Scientist: The target is a STAS/SEC14 domain-containing protein from Erythrobacter, possibly just one domain of it: MNSLTTRHKVSRNVETGEVYFAISGFWKLEEMQAFLRELNEAAAPIVAQRTPIRVSGEMEGFVPQDRQTGEVIRDHLMMSRKYGLQRVAIVTAPVLVKLQYRRLSQGIEVEFFDSRNEAIAWLRRP

The starting design is an 81-residue minibinder: SEEALKTLAEELKKYIASVKDKREEAKKKLKKLGGEEEAEEGMKKFAGATAEELKYAAELVKDSDPELAKKLEAARRFLLQ

Predicted starting complex, target first:
Amino acid sequence: MNSLTTRHKVSRNVETGEVYFAISGFWKLEEMQAFLRELNEAAAPIVAQRTPIRVSGEMEGFVPQDRQTGEVIRDHLMMSRKYGLQRVAIVTAPVLVKLQYRRLSQGIEVEFFDSRNEAIAWLRRP
Amino acid sequence: SEEALKTLAEELKKYIASVKDKREEAKKKLKKLGGEEEAEEGMKKFAGATAEELKYAAELVKDSDPELAKKLEAARRFLLQ
Repeated sequence: MNSLTTRHKVSRNVETGEVYFAISGFWKLEEMQAFLRELNEAAAPIVAQRTPIRVSGEMEGFVPQDRQTGEVIRDHLMMSRKYGLQRVAIVTAPVLVKLQYRRLSQGIEVEFFDSRNEAIAWLRRP
Repeated sequence: SEEALKTLAEELKKYIASVKDKREEAKKKLKKLGGEEEAEEGMKKFAGATAEELKYAAELVKDSDPELAKKLEAARRFLLQ
């Protein structure tokens, strides 16, 4: 059940140019669109600085999303690249989510980690 | 890339070992929280999305681990029934 229940958190660190999220569950399209708008709002101060944006997402309870939702995620990633998205570190994603996300994020530097600390260290590399 | 395929295969084998239990647990929890119709629709959508990824996973490993590819297709059919 926890794998089907949607949950999310969003925060940022303007000094390091970082945006953080945690998501889980199986999402309706409208829920995903609202979450992506929250990510945009969190990134706005970093976009205004014209500095690279680095993202870390926790996906422990995330599951494969349907095609339409996946397309929305892909479109958002491609748009985010235009606003300075540099790299994405994904933490604790289940294996099928890794496969889906790699396909959705082609063209963006993405890596997968088992721990938050490893992800943050990787994000902060020059 | 060969090491990445080996890592992927190991993770997929762990997933397959748990798929029946995870499906049954999800069904029970959905029935408790929502009505039968909402639970059935949610499981159908979840199963469809997961089945699509299992198909892609089977294609990725079919040349390097054809036995795993067969198990992934079986897991896919199991989810869709």

How does it sit?

Colleague: Every structure and binding effect here is inferred by computation, not observed. Two binder helices make the contacts. Binder L8, E11, L12, Y15 and L54 cover the target's helical patch of V95, L96 and L99. Binder K29, L30, K45, F46 and A49 meet the target's loops, including M1, L4, F26, V63 and P64. Binder E11, E52 and E53 form salt bridges with target K98, R67 and R103, respectively. This design is our initial baseline.

Scientist: True or false: against the baseline, E11->L with L33->V changes binding very little.

Colleague: True, as predicted, so the baseline stays. Leucine keeps glutamate's contact with target V95 but cannot pair with K98, suggesting that this salt bridge is dispensable. Neither residue at binder position 33 touches the target steadily.

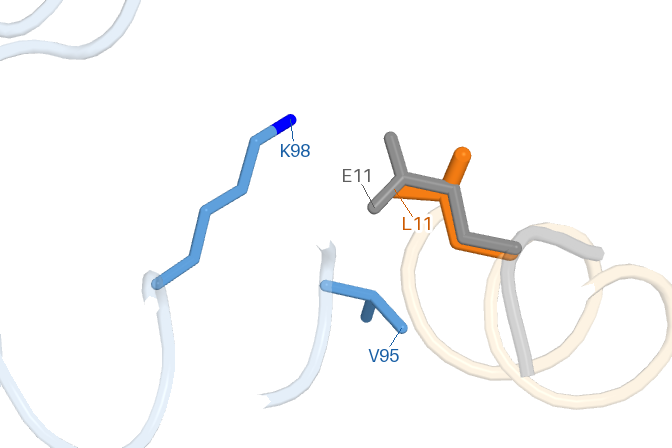
E11->L beside target V95 and K98, with the old side chain gray, the new one orange and target residues blue. Only one of the repeated predictions is pictured each time, with dashes for its possible hydrogen bonds; a bond that most other predictions lack is treated as absent in the text.

Scientist: Is K45->M with L60->F something I'd regret ordering, binding-wise?

Colleague: Not really; predicted binding is about the same. Methionine, greasy like lysine's stem, still rests on target F26 and also reaches M1. Binder position 60 loses its faint contact with target L99.

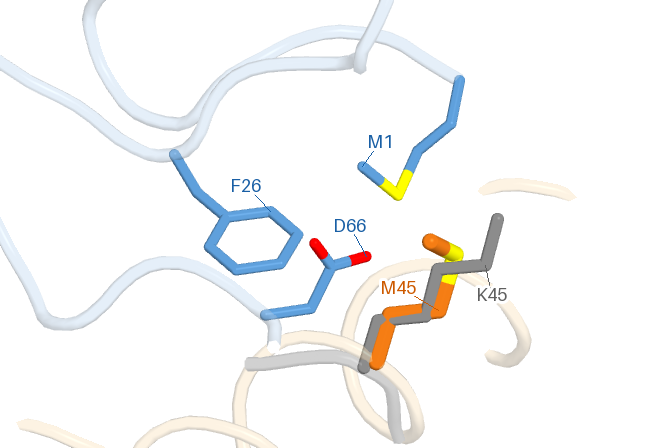
K45->M with target M1, F26 and D66.

Scientist: Does the L12->W, Y56->D candidate lose affinity?

Colleague: Yes, a great deal is predicted to be lost. Binder L12 lay against target V95 and binder Y56 against R103; neither replacement holds a steady contact. Binder L8 also leaves target L99. Tryptophan may be too bulky here, though the two changes can't be separated.

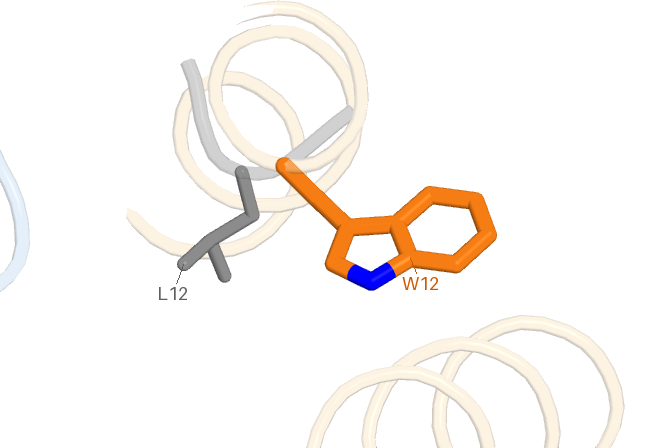
L12->W, with the old binder laid onto the new pose and no target residue near enough to draw.

Scientist: Would K45->Y with F46->D bind any differently from the baseline?

Colleague: Yes, more weakly in the prediction. Tyrosine trades target F26 for V63. Aspartate meets target F26 but gives up the phenylalanine's contacts with L4 and V63, and binder L30 loses target L4 too. A charge among these hydrophobic side chains is a plausible cause.

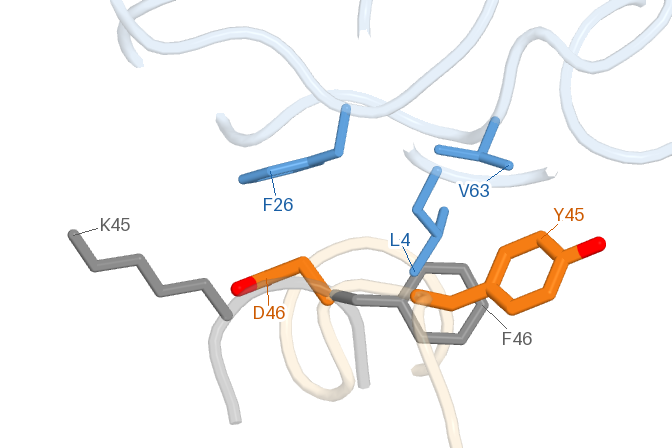
F46->D and K45->Y with target L4, F26 and V63.

Scientist: True or false: L33->Q with E53->S makes little difference to binding.

Colleague: True in the model. Serine keeps glutamate's contacts with target P64 and L96 but loses Q100 and the R103 salt bridge. Glutamine gains a hydrogen bond to target T5. Either that bridge matters little or the gain offsets it.

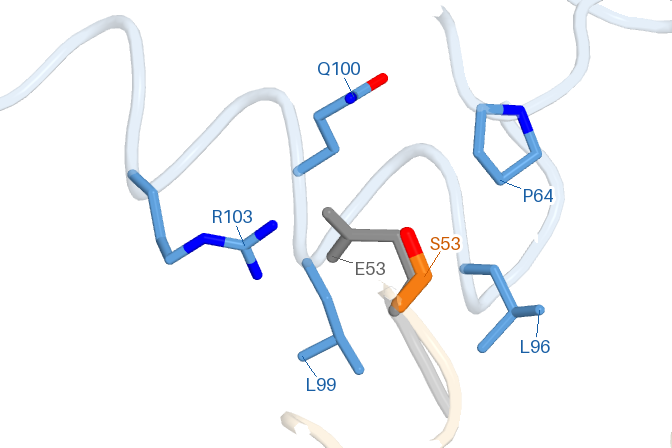
E53->S with target P64, L96, L99, Q100 and R103.

Scientist: Would I regret ordering L8->I with E11->A?

Colleague: Not really; computed binding holds about level. Isoleucine takes over leucine's hydrophobic contact with target L99. Even little alanine still touches target V95, and the K98 salt bridge again goes without evident cost.

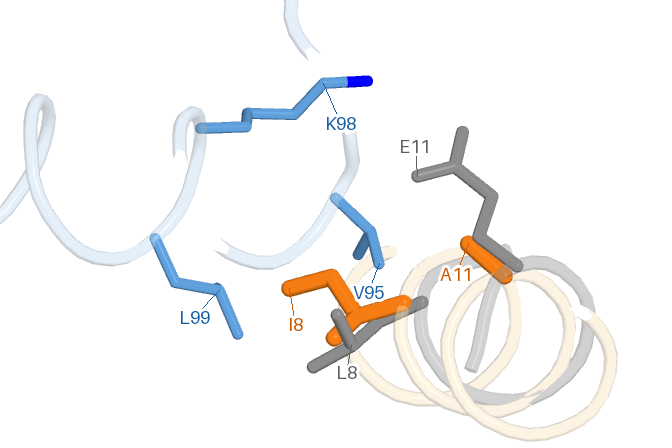
L8->I and E11->A with target V95, K98 and L99.

Scientist: Does E52->N with L54->W cost affinity?

Colleague: Yes, the predicted loss is large, and the candidate has no reliable placement on the target. In the baseline, binder E52 pairs with target R67 and binder L54 sits against target L96. Losing the charge or crowding in a large ring could each be responsible.

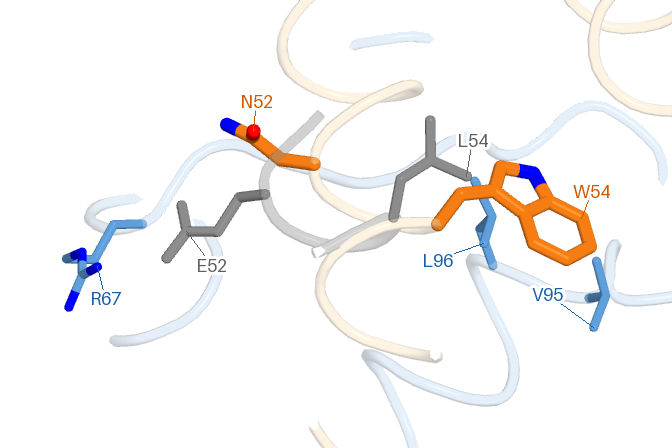
L54->W and E52->N laid onto the earlier design's pose, with target R67, V95 and L96.

Scientist: Would A26->G with E53->D alter binding?

Colleague: Yes, it is expected to be far weaker, with no trustworthy binding position. Binder A26 only grazed target L4, but glycine can destabilize a helix. Aspartate is also a poorer helix former than glutamate and may sit badly beside target P64 and L96. Since serine was tolerated at 53, shortening alone seems an insufficient explanation.

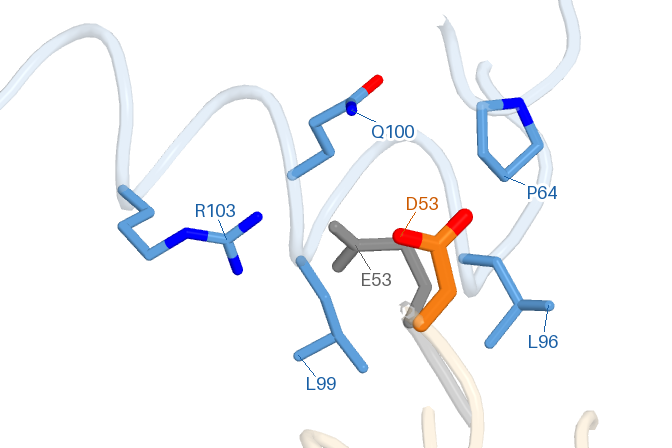
E53->D laid onto the earlier design's pose, with target P64, L96, L99, Q100 and R103.

Scientist: True or false: E11->N with F46->H leaves binding much as it is.

Colleague: False; predicted binding deteriorates. Asparagine keeps target V95 and drops the K98 bridge, a loss tolerated before. Histidine retains target L4 and V63 and adds F26, while binder L30 loses target L4. As with aspartate, I suspect a polar group at binder position 46 suits this greasy spot poorly.

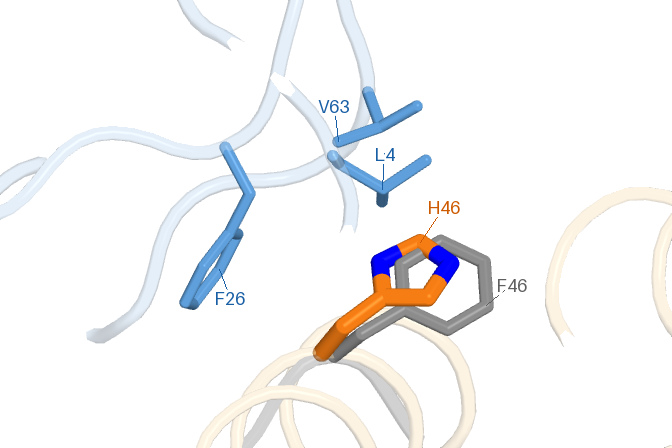
F46->H with target L4, F26 and V63.

Scientist: Is K29->Q with G42->M an order I'd regret?

Colleague: No, it improves predicted binding and becomes the baseline. Binder position 29 shifts from target M1 to S3. Glycine 42 had no steady contact, whereas methionine lies against target F26 and K28, and binder F46 now meets target F26 as well. Covering that ring with nonpolar side chains plausibly helps, though either change could contribute.

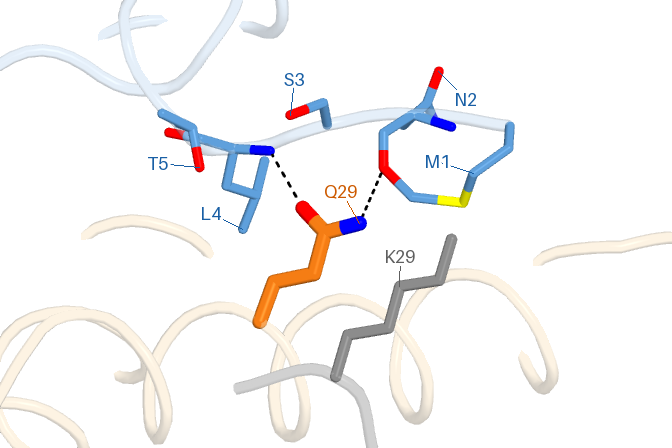
K29->Q with target M1, N2, S3, L4 and T5.

Scientist: Does L12->I with E25->Q lose affinity against this new baseline?

Colleague: Yes, the model has it losing affinity. Binder position 12 still touches target V95 and position 25 still touches target M1, so the contacts don't explain the drop.

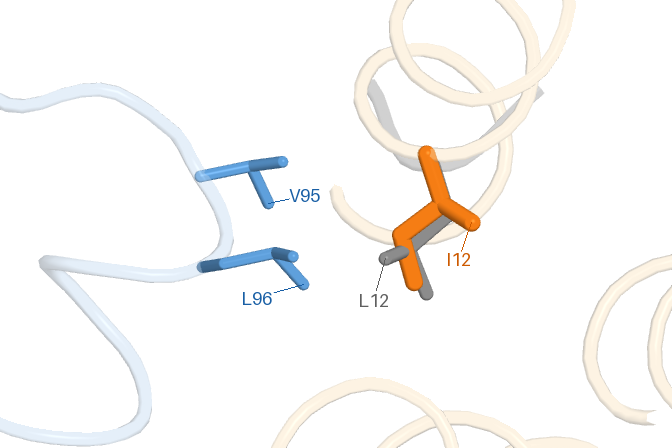
L12->I with target V95 and L96.

Scientist: Would L8->F with A57->W bind any differently?

Colleague: Yes, far more weakly by prediction. Phenylalanine adds target V95 to leucine's L99 contact, and tryptophan presses on L99, which alanine only brushed. But binder L12 slips from target V95 to L96, binder L30 loses target L4, and binder E38 loses its salt bridge to target K28. The extra bulk may lever the binder out of position.

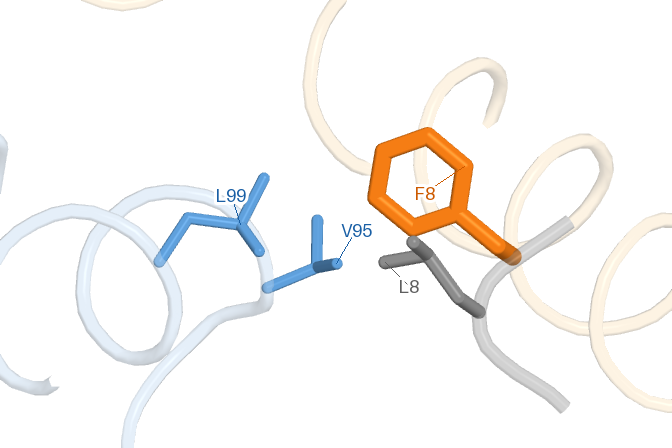
L8->F with target V95 and L99.

Scientist: True or false: Q29->E with Y56->F hardly affects binding.

Colleague: True, the prediction is about level. Binder position 29 moves its contact from target S3 to L4. Phenylalanine loses target L99 but stays against R103, so the tyrosine's hydroxyl seems unnecessary.

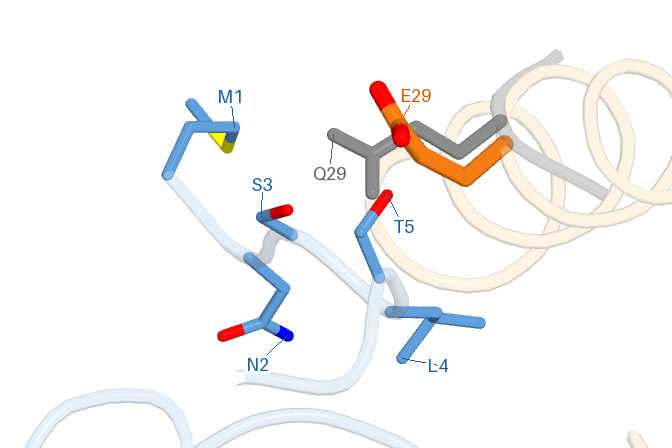
Q29->E with target M1, N2, S3, L4 and T5.

Scientist: Would I regret L30->F with G34->Y?

Colleague: No, modelled binding improves, and both changes join the baseline. Phenylalanine keeps leucine's contact with target L4 and also reaches F26. Tyrosine lies along target K28, where glycine offered no steady contact, while binder F46 trades target L4 for M1. The rings probably cover more of these loops, one against an aromatic and one against a lysine's long stem, but neither is tested alone.

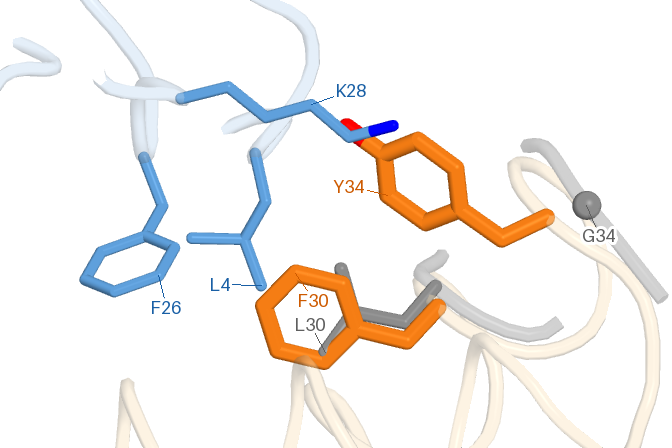
L30->F and G34->Y with target L4, F26 and K28.

Scientist: Does the T50->L, L60->I candidate give up affinity?

Colleague: No, predicted affinity is preserved, without a gain to carry forward. Binder T50 only skimmed target P64 and L96; leucine settles against P64. Position 60 stays at the fringe of target L99. Nearby, binder Y15 gains target V95 while binder Y56 loses target L99.

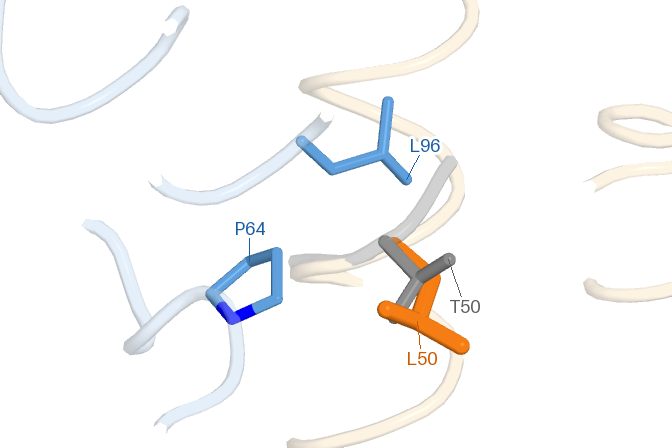
T50->L with target P64 and L96.

Scientist: Would E11->Q with K22->Y make a difference to binding?

Colleague: No, essentially none is predicted. Glutamine keeps target V95 without the K98 salt bridge, and tyrosine touches target M1 as lysine did. Neither binder position seems to need its charge.

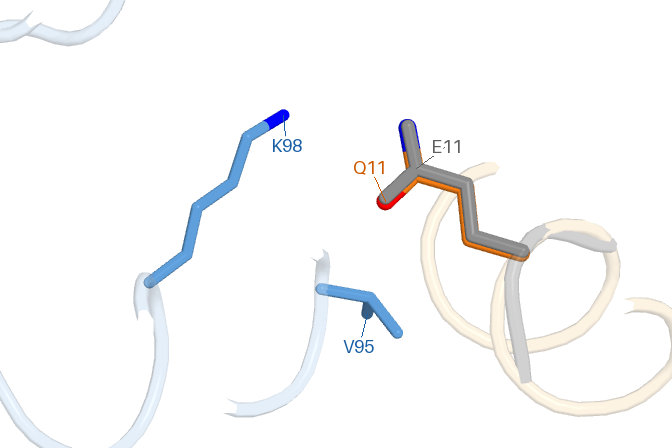
E11->Q with target V95 and K98.

Scientist: True or false: Y56->T with L60->I changes binding very little.

Colleague: True, as computed. Threonine loses the tyrosine's contact with target L99 and scarcely reaches R103, while position 60 remains marginal. So binder position 56 appears not to need a ring. That points the earlier L12->W, Y56->D loss toward the tryptophan, although aspartate could have its own cost.

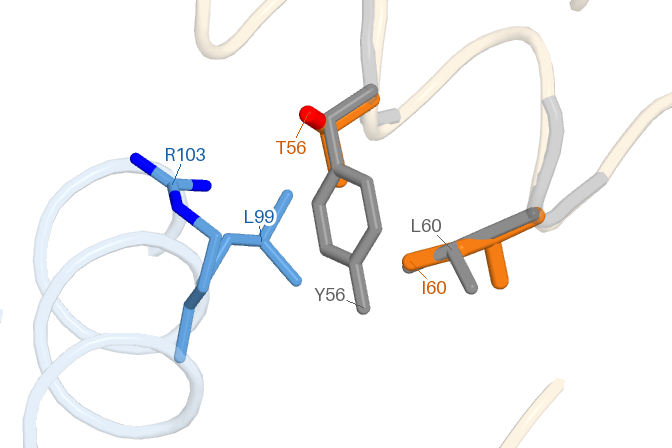
Y56->T and L60->I with target L99 and R103.

Scientist: Is E11->D with L12->M something I'd regret ordering?

Colleague: Probably; predicted binding gets far worse, and no dependable pose emerges. Both original residues touched target V95. Binder position 11 has accepted several replacements, while every candidate altering L12 has lost ground, so I suspect leucine's shape matters. Still, aspartate could weaken the helix.

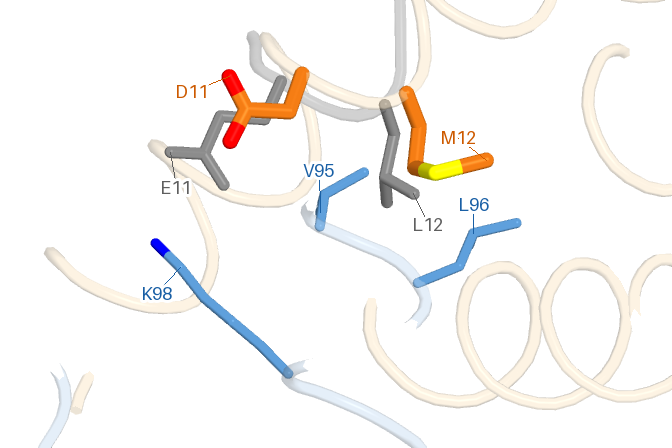
E11->D and L12->M laid onto the earlier design's pose, with target V95, L96 and K98.

Scientist: Does K6->E with T50->L lose affinity?

Colleague: No, affinity is expected to hold, and the baseline stands. Binder position 6 has no steady target contact with either charge. Leucine 50 again turns a glancing contact with target P64 into a firmer one, with no evident benefit.

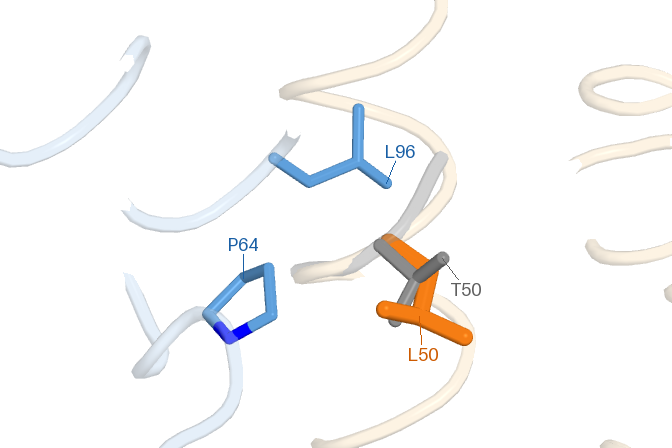
T50->L with target P64 and L96.

Scientist: Which design comes out best overall?

Colleague: The one carrying K29->Q, G42->M, L30->F and G34->Y, with a confidently modelled interface and far better predicted binding than the start: SEEALKTLAEELKKYIASVKDKREEAKKQFKKLYGEEEAEEMMKKFAGATAEELKYAAELVKDSDPELAKKLEAARRFLLQ

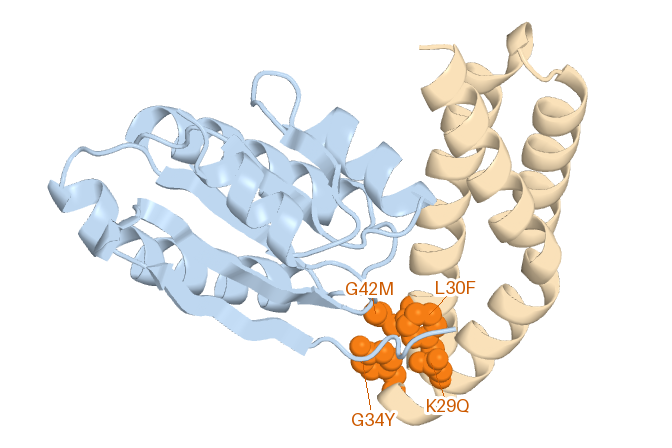
The whole final complex, with the target pale blue, the binder pale orange and side chains that differ from the start as orange spheres.

Scientist: So what does this target want from a binder?

Colleague: The changes came in pairs, so single-position advice is inference. The predictions favor large hydrophobic or aromatic side chains around target L4, F26 and K28: binder F30, Y34, M42 and F46. Beside them, binder Q29 hydrogen-bonds to the backbone of target N2 and L4, though glutamate also serves, and binder E38 pairs with target K28.

Against target V95, L96 and L99, they favor keeping medium-sized aliphatic side chains: leucine at binder positions 12 and 54, and leucine or isoleucine at 8. The salt bridges to target K98 and R103 look negotiable, as does the ring at binder position 56.

They disfavor large rings at binder positions 8, 12, 54 and 57, and polar residues at 46. Glycine at 26, asparagine at 11 or 52 and aspartate at 11, 53 or 56 also deserve caution, since each appears only in a candidate predicted to bind more weakly.